# Side-chain replacements in a minibinder against a carboxylesterase

Target carboxylesterase: MSLLVNADNFALAETHRMMRDLQRNAGGVNRFLHSRTPADIENQAVIRLNRDTLYSFAVVDISAGATFTLPEHGDRYMSAMVVDEHHYIDAVFHGAGEHRLTLDEFDTPYVVLAVRTLVDPTDAADVAAVAALQDQIALDAVSATEFEMPDYDTTTFDETRDALLALARNLTGFDEMFGSADEVDPVRHLIGTAAGWGGLPSSEASYIGVDPRLPVGSYELTVGDVPVDGFWSISVYNAAGFFEPNAQGAYTVNNITGVRGDDGTITVRFGDHPAGLPNVLPITEGWNYLVRLYRPRPEIADGSWSFPTIAS

Starting minibinder, 72 residues: SSLINLIFSMSGFLAQLLKMGLPGFFDIGKRIVKFLNKLKDDFSDVEKEILEHQKDFLKKKFPEEDDKDFDD

The two are predicted to dock like this:
């Protein structure tokens, strides 16, 4: 008999489906599946698409303990998020070196290890450098029992997902959807499982959507010190929220790829600008942009510091 | 409505999985699009455009799959 899915077990059931599919595509338990290429501008999967990072995933059997090793990565943002079977995230690791995965620290015998690595998507050499880092992520688990998904009833599974998505209809933001059991709101966690499985806790990432309501023209935004321990980025989208293809191939500026002026700031330039100026992002009618802030310090969350705005 | 923007903005992890074009991940994308298609009468013109873009993406990325499931 199939297991019925409802609000009590949806987070478990959805996570099990993710584990089954990730494990199959990785070729087994304790094996990484790496995403090697930046998001395709000509074929975009979602709105507000992220081109800042490349991903690696593994389903890890931690029932008898496991370790993973992040390679030395210097100033490059690299994070390893640990997702248990209930879609709780108890840890996100950043440091190079060895990290332990044990049942003492995590509540379930299987976890998903999701690694995000910063990339310059316009630089083929940097894409290759990230692929080399991805290949150096080591994983050593004592047990290698393949994850077996329970026989969930597909009708109630789909009905439960649809109900949770309907409840998301008038929500704003991702607050309290992702994190440990103590950090999440139980209702928001359940909705977030259906709508955005595997999102980073708000302590790990913050997002600022900006609609300047400005026509196509020439604009500047100057960025000084940003209180993040990871990185920041600005991505420009068309009115519908997609990257608009352009001859320059320019969609994003971040604090690693941005060209600094003599004062150490990065000036991001929207629209037409004189030839030879750096950090230019073409814009189209209805343009808007998203600021991504990785490892934001508390002054971002409490509002005592604000990301700069376009100069008038 | 803000629903389609919220779901697809939250779907960054899903976007990475779908981009890889691997067989199991089509079903996840398909179920979300089918759900949103049931609600399309409430969508603005921009939201309908986003939904049609998502249908087109899945058709291009998974050409062996049956695309009739997206329609009413």
């Amino acid at each position: 008999m199939s297991l019925l899915v409802n609000a009590d077990n949806f987070a478990l059931a959805e996570t099990h489906r993710m584990m089954r599919d990730l494990q199959r595509n990785a070729g087994g338990v304790n094996r990484f599946l790496h995403s090697r290429t930046p998001a395709d501008i000509e074929n975009q999967a979602v709105i507000r698409l992220n081109r800042d990072t490349l991903y690696s995933f593994a389903v890890v059997d931690i029932s008898a303990g496991a370790t993973f090793t992040l390679p030395e990565h210097g100033d490059r943002y690299m994070s390893a998020m640990v997702v248990d079977e209930h879609h709780y995230i108890d840890a996100v690791f950043h440091g190079a070196g060895e990290h332990r995965l044990t049942l003492d620290e995590f509540d379930t015998p299987y976890v998903v290890l999701a690694v995000r690595t910063l990339v310059d998507p316009t630089d083929a050499a940097d894409v290759a450098a990230v692929a080399a880092l991805q290949d150096q992520i080591a994983l050593d688990a004592v047990s290698a029992t393949e994850f077996e998904m329970p026989d969930y009833d597909t009708t109630t599974f789909d009905e439960t997902r649809d109900a949770l998505l309907a409840l998301a209809r008038n929500l704003t933001g991702f607050d309290e959807m992702f994190g440990s059991a103590d950090e999440v709101d139980p209702v928001r966690h359940l909705i977030g499982t259906a709508a955005g499985w595997g999102g980073l806790p708000s302590s790990e990432a913050s997002y600022i959507g900006v609609d300047p309501r400005l026509p196509v023209g020439s604009y500047e935004l100057t960025v000084g010190d940003v209180p993040v321990d990871g990185f920041w980025s600005i991505s420009v989208y068309n009115a519908a929220g997609f990257f608009e293809p352009n001859a320059q191939g320019a969609y994003t500026v971040n604090n690693i790829t941005g060209v600094r002026g003599d004062d150490g700031t990065i000036t991001v330039r929207f629209g037409d600008h004189p030839a030879g100026l750096p950090n230019v992002l073409p814009i189209t009618e209805g343009w808007n942009y998203l600021v991504r802030l990785y490892r934001p310090r508390p002054e971002i969350a409490d509002g005592s510091w604000s990301f700069p705005t376009i100069a008038s | 409505s803000s629903l389609i923007n919220l779901i697809f903005s939250m779907s960054g992890f899903l976007a990475q999985l779908l981009k890889m074009g691997l067989p199991g991940f089509f079903d996840i994308g398909k179920r979300i699009v089918k759900f949103l298609n049931k609600l399309k009468d409430d969508f603005s013109d921009v939201e309908k455009e986003i939904l049609e873009h998502q249908k087109d993406f899945l058709k291009k990325k998974f050409p062996e799959e049956d695309d009739k499931d997206f329609d009413d």

The site combined a largely hydrophobic surface with a charged edge. Binder helix 1 lay across target Y55, F57, F174, M177 and the A195–G198 loop. Helix 2 met the target helices bearing R17, M18, D162 and L165, and helix 3 followed the target's N43–I47 loop. All structures and binding effects described here were computed, and none was measured.

Each variant was compared with the template, the best design up to that point. Replacements always refer to the binder.

## 1. Q54F

Q54F was predicted to improve binding and became part of the template. In helix 3, the glutamine had hydrogen-bonded to the backbone of target A45, whereas the phenylalanine rested against A45 and V46. Covering these nonpolar side chains probably outweighed the lost hydrogen bond.

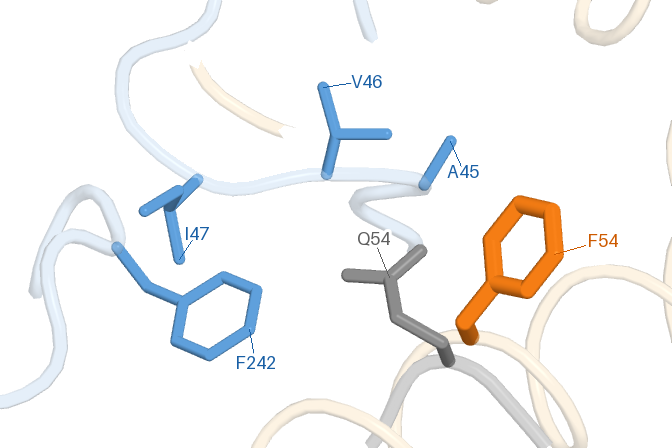
Q54F, with the old side chain in gray, the new one in orange and target A45, V46, I47 and F242 in blue. Throughout, dashed lines are the polar contacts of just the one model drawn; the text goes by what most predictions agree on, which may be fewer bonds.

## 2. F13Y+L17N+E49Q

F13Y+L17N+E49Q was predicted to impair binding severely. In helix 1, the tyrosine kept target F57 and W197 but exchanged Y55 and G198 for M18 and L22. The asparagine only grazed target L22 and F57, which the leucine had covered, and position 49 in helix 3 lost a marginal contact. Placing polar groups against a hydrophobic surface was a likely cost, although no replacement was tested alone.

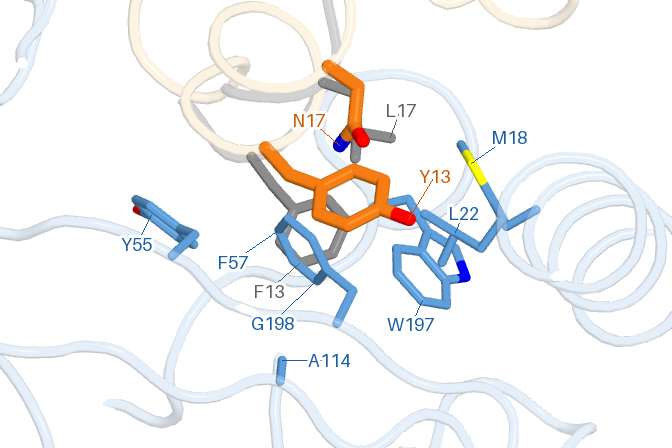
F13Y and L17N among target M18, L22, Y55, F57, W197 and G198.

## 3. F13V+A15K+K38N

The variant F13V+A15K+K38N was predicted to destabilize the complex. The smaller valine no longer reached target Y55, and the asparagine in helix 2 gave up a salt bridge to target D162. The new lysine in helix 1 settled against target V46, apparently without making up for those losses.

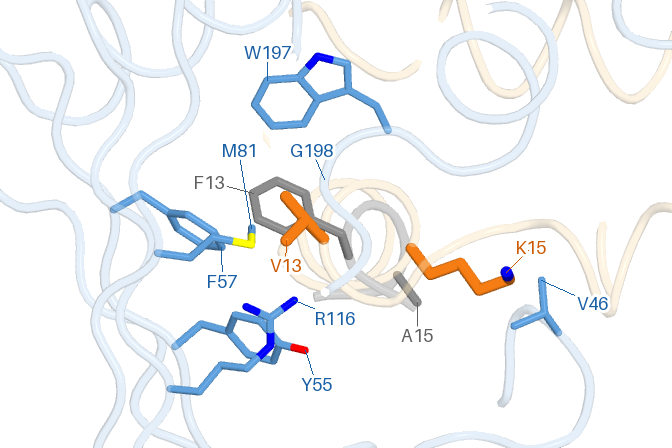
F13V and A15K with target V46, Y55, F57, W197 and G198.

## 4. N5L+K19L+F25H

With N5L+K19L+F25H, predicted binding was strongly impaired. Position 5 stayed against target I47, but L19, also in helix 1, traded the lysine's hydrogen bonds to target S35 and the T37 backbone for contact with A39. In helix 2, F25 had nestled among target D21, L22, N25 and L33, while the more polar histidine merely brushed D21 and N25. Either loss could have contributed.

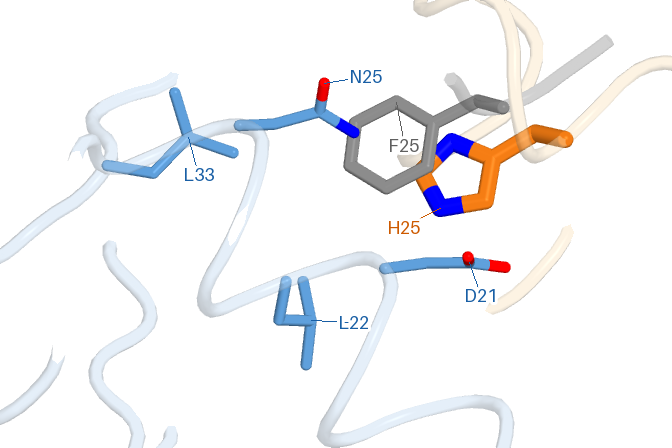
F25H beside target D21, L22, N25 and L33.

## 5. L3A+L6I+A15R

A large destabilization was predicted for L3A+L6I+A15R, all in helix 1. The alanine lost the leucine's contacts with target A168 and R169. The β-branched isoleucine left target L171 and scarcely met A168. The arginine touched target V46 but brought its positive charge near R292. Looser packing and charge repulsion were both plausible causes.

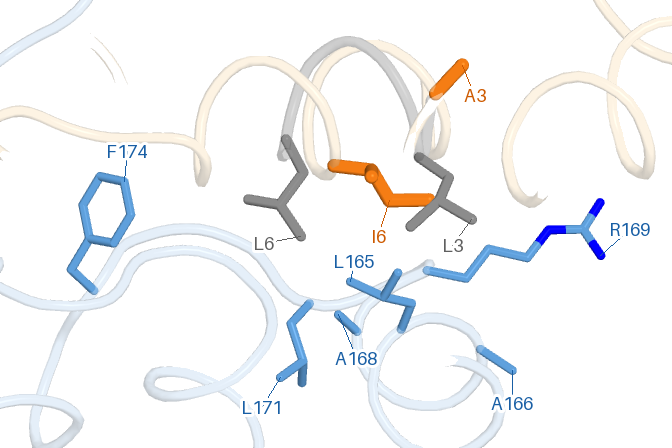
L3A and L6I near target A168, R169, L171 and F174.

## 6. K34P

K34P was predicted to impair binding. The lysine had only skimmed target D158, and the proline made no lasting contact, so the direct interactions explained little. Proline lacks the backbone NH needed for helical hydrogen bonding and may have distorted helix 2.

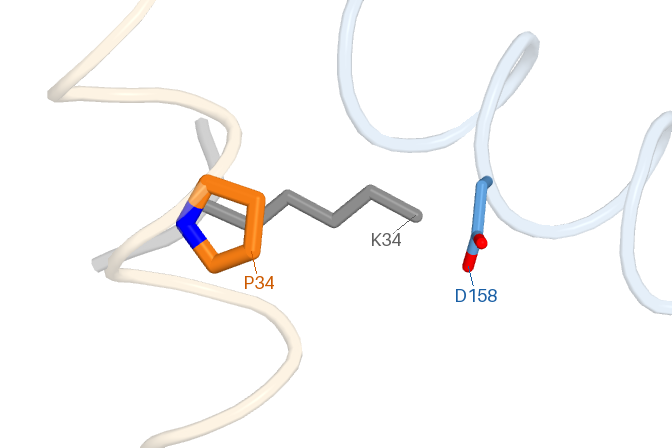
K34P opposite target D158.

## 7. L6F

L6F was predicted to stabilize the complex and joined Q54F in the template. The phenylalanine retained the leucine's contacts with target A168 and L171 and extended to F174 and M177. The larger ring in helix 1 seemed to fill this hydrophobic patch more completely.

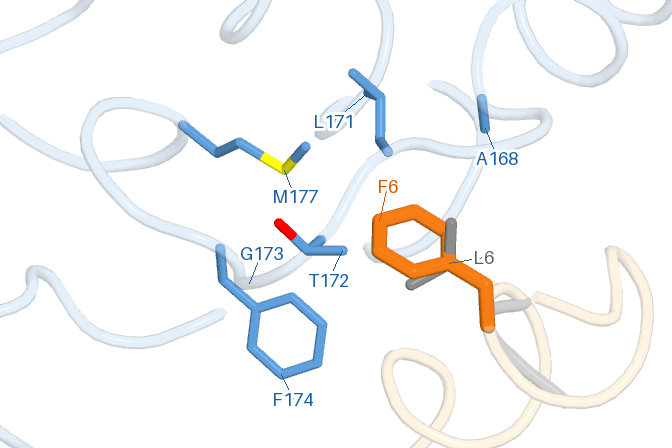
L6F with target A168, L171, T172, G173, F174 and M177.

## 8. S11M+R31S+D67T

Predicted binding improved with S11M+R31S+D67T, and all three replacements were carried forward. The methionine in helix 1 lay against target V46, which the serine had hardly reached. In helix 2, R31 had sat near the positive charges of target R17 and R161. S31 instead hydrogen-bonded to R17 and contacted R161. Loop position 67 made no stable target contact before or after. Added packing and relief of repulsion may both have helped, but their effects were not separated.

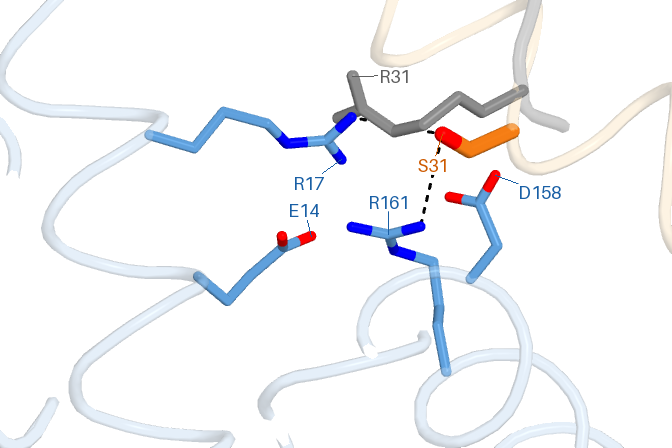
R31S among target E14, R17, D158 and R161.

## 9. F13L+A15G+F57R

F13L+A15G+F57R was predicted to destabilize the complex greatly. The leucine kept target F57, W197 and G198 but lost Y55 and A114. The glycine gave up only faint contacts, though its flexibility may have weakened helix 1. In helix 3, the arginine preserved packing against target N43–A45 and added a hydrogen bond to the E42 backbone, so its contacts showed no obvious penalty.

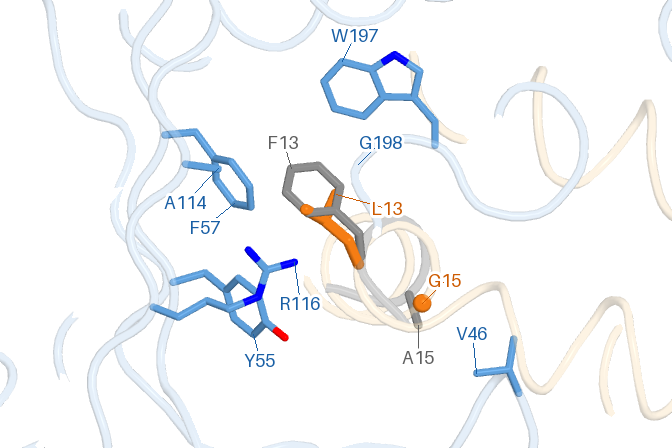
F13L and A15G with target V46, Y55, F57, A114 and W197.

## 10. I28S

For I28S, the prediction was impaired binding. This helix 2 position gained a hydrogen bond to target R17 but lost its packing against M18. The nonpolar contact was probably worth more than a hydrogen bond that had to compete with water.

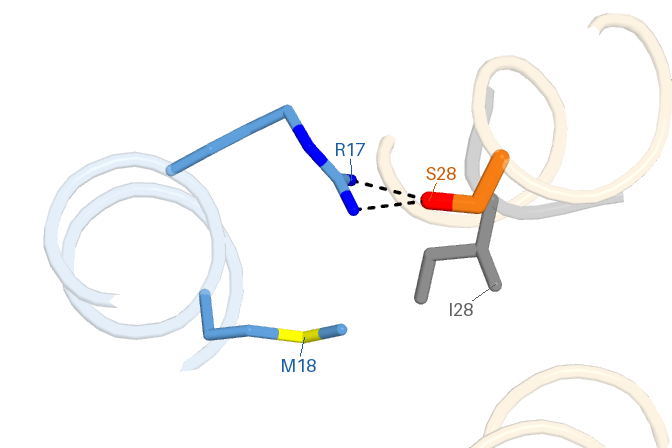
I28S next to target R17 and M18.

## 11. P23G

P23G left predicted binding essentially unchanged, and the template kept its proline. Both residues, in the loop between helices 1 and 2, hydrogen-bonded to target N25 through the binder backbone. That may explain why the side chain mattered little.

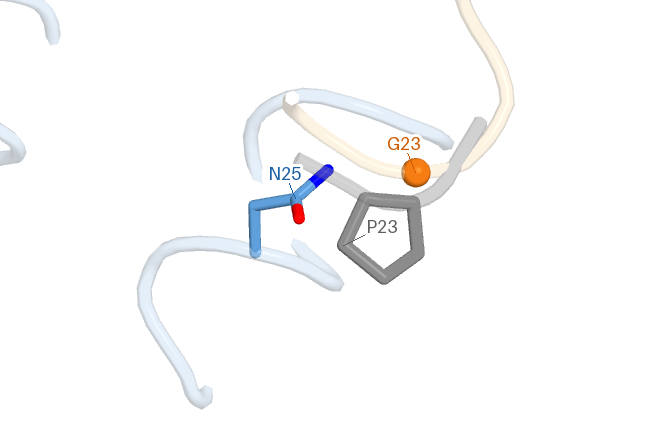
P23G beside target N25.

## 12. F8L+F35Y+F57M

The combination F8L+F35Y+F57M was predicted to impair binding sharply. L8 in helix 1 still met target V46 and I47. Y35 in helix 2 kept target L165 and A166 but lost D162, and M57 in helix 3 kept target N43 and A45 but lost Q44. Binder I7 and L17 also lost packing. These modest shifts did not clearly explain so large an effect.

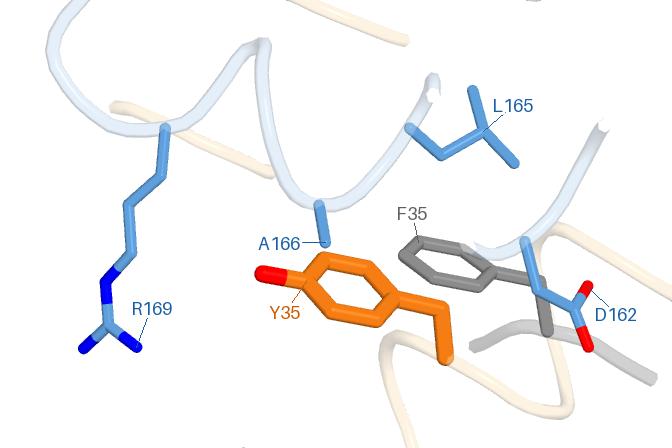
F35Y near target D162, L165, A166 and R169.

## 13. F6W

F6W was predicted to be about neutral and was not adopted. The tryptophan reached target I191 and A195 and hydrogen-bonded to the G173 backbone, but it lost T172. Elsewhere, binder F25 and I32 lost contact with target N25 and L165, respectively. The gains and losses may have cancelled.

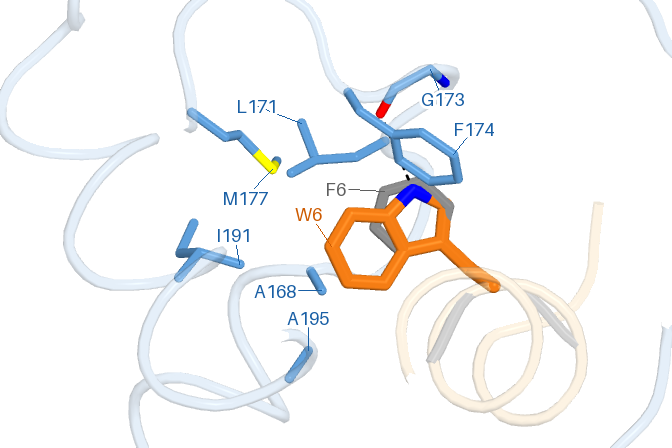
F6W with target A168, L171, G173, F174, M177, I191 and A195.

## 14. F6Y

With F6Y, the predicted stability of the complex stayed about the same, and the template was retained. The tyrosine kept nearly all of the phenylalanine's packing and added a hydrogen bond to the backbone of target G173. As with tryptophan, the aromatic ring appeared to matter more than the extra polar interaction.

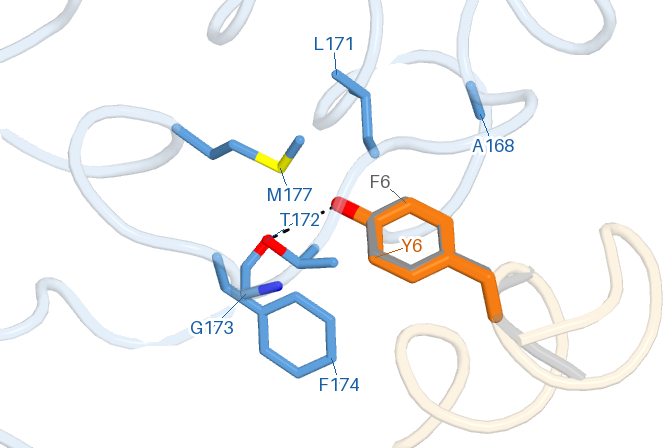
F6Y with target A168, L171, T172, G173, F174 and M177.

## The best design and what the predictions favored

The best design carried L6F+S11M+R31S+Q54F+D67T. It was predicted to bind far better than the starting minibinder, and its interface was modelled with confidence.

Final sequence: SSLINFIFSMMGFLAQLLKMGLPGFFDIGKSIVKFLNKLKDDFSDVEKEILEHFKDFLKKKFPEEDTKDFDD

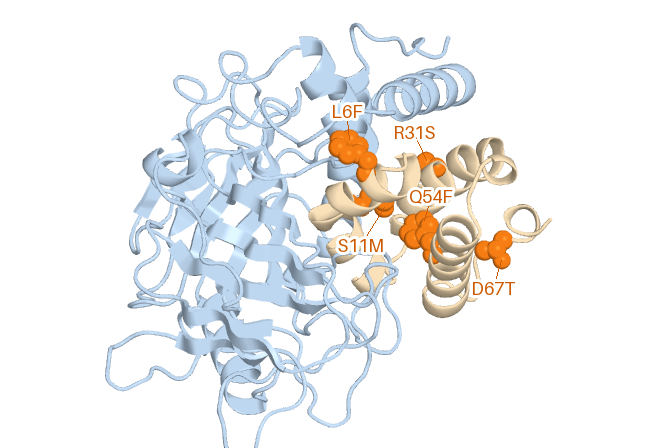
The whole final complex, with the target in pale blue, the binder in pale orange and the side chains that differ from the start as orange spheres.

The predictions favored large nonpolar side chains on all three binder helices. Single replacements gave the clearest evidence. They supported an aromatic ring at position 6 against target L171, F174 and M177, phenylalanine at 54 against target A45 and V46, and isoleucine over serine at 28 against target M18.

Combined replacements gave less direct support for keeping binder F13 and L17 on the surface around target F57, along with the packing of binder L3, F8, F25, F35 and F57. The same caution applied to M11 against target V46, and to the polar contacts of binder K19, S31 and K38 with target S35, R17 and D162, respectively.

The predictions argued against proline within helix 2 and against smaller or more polar residues at the hydrophobic contacts. More tentatively, they disfavored positive charge near target R17, R161 or R292. An added hydrogen bond alone brought no predicted gain at position 6, and at position 28 it did not make up for lost packing.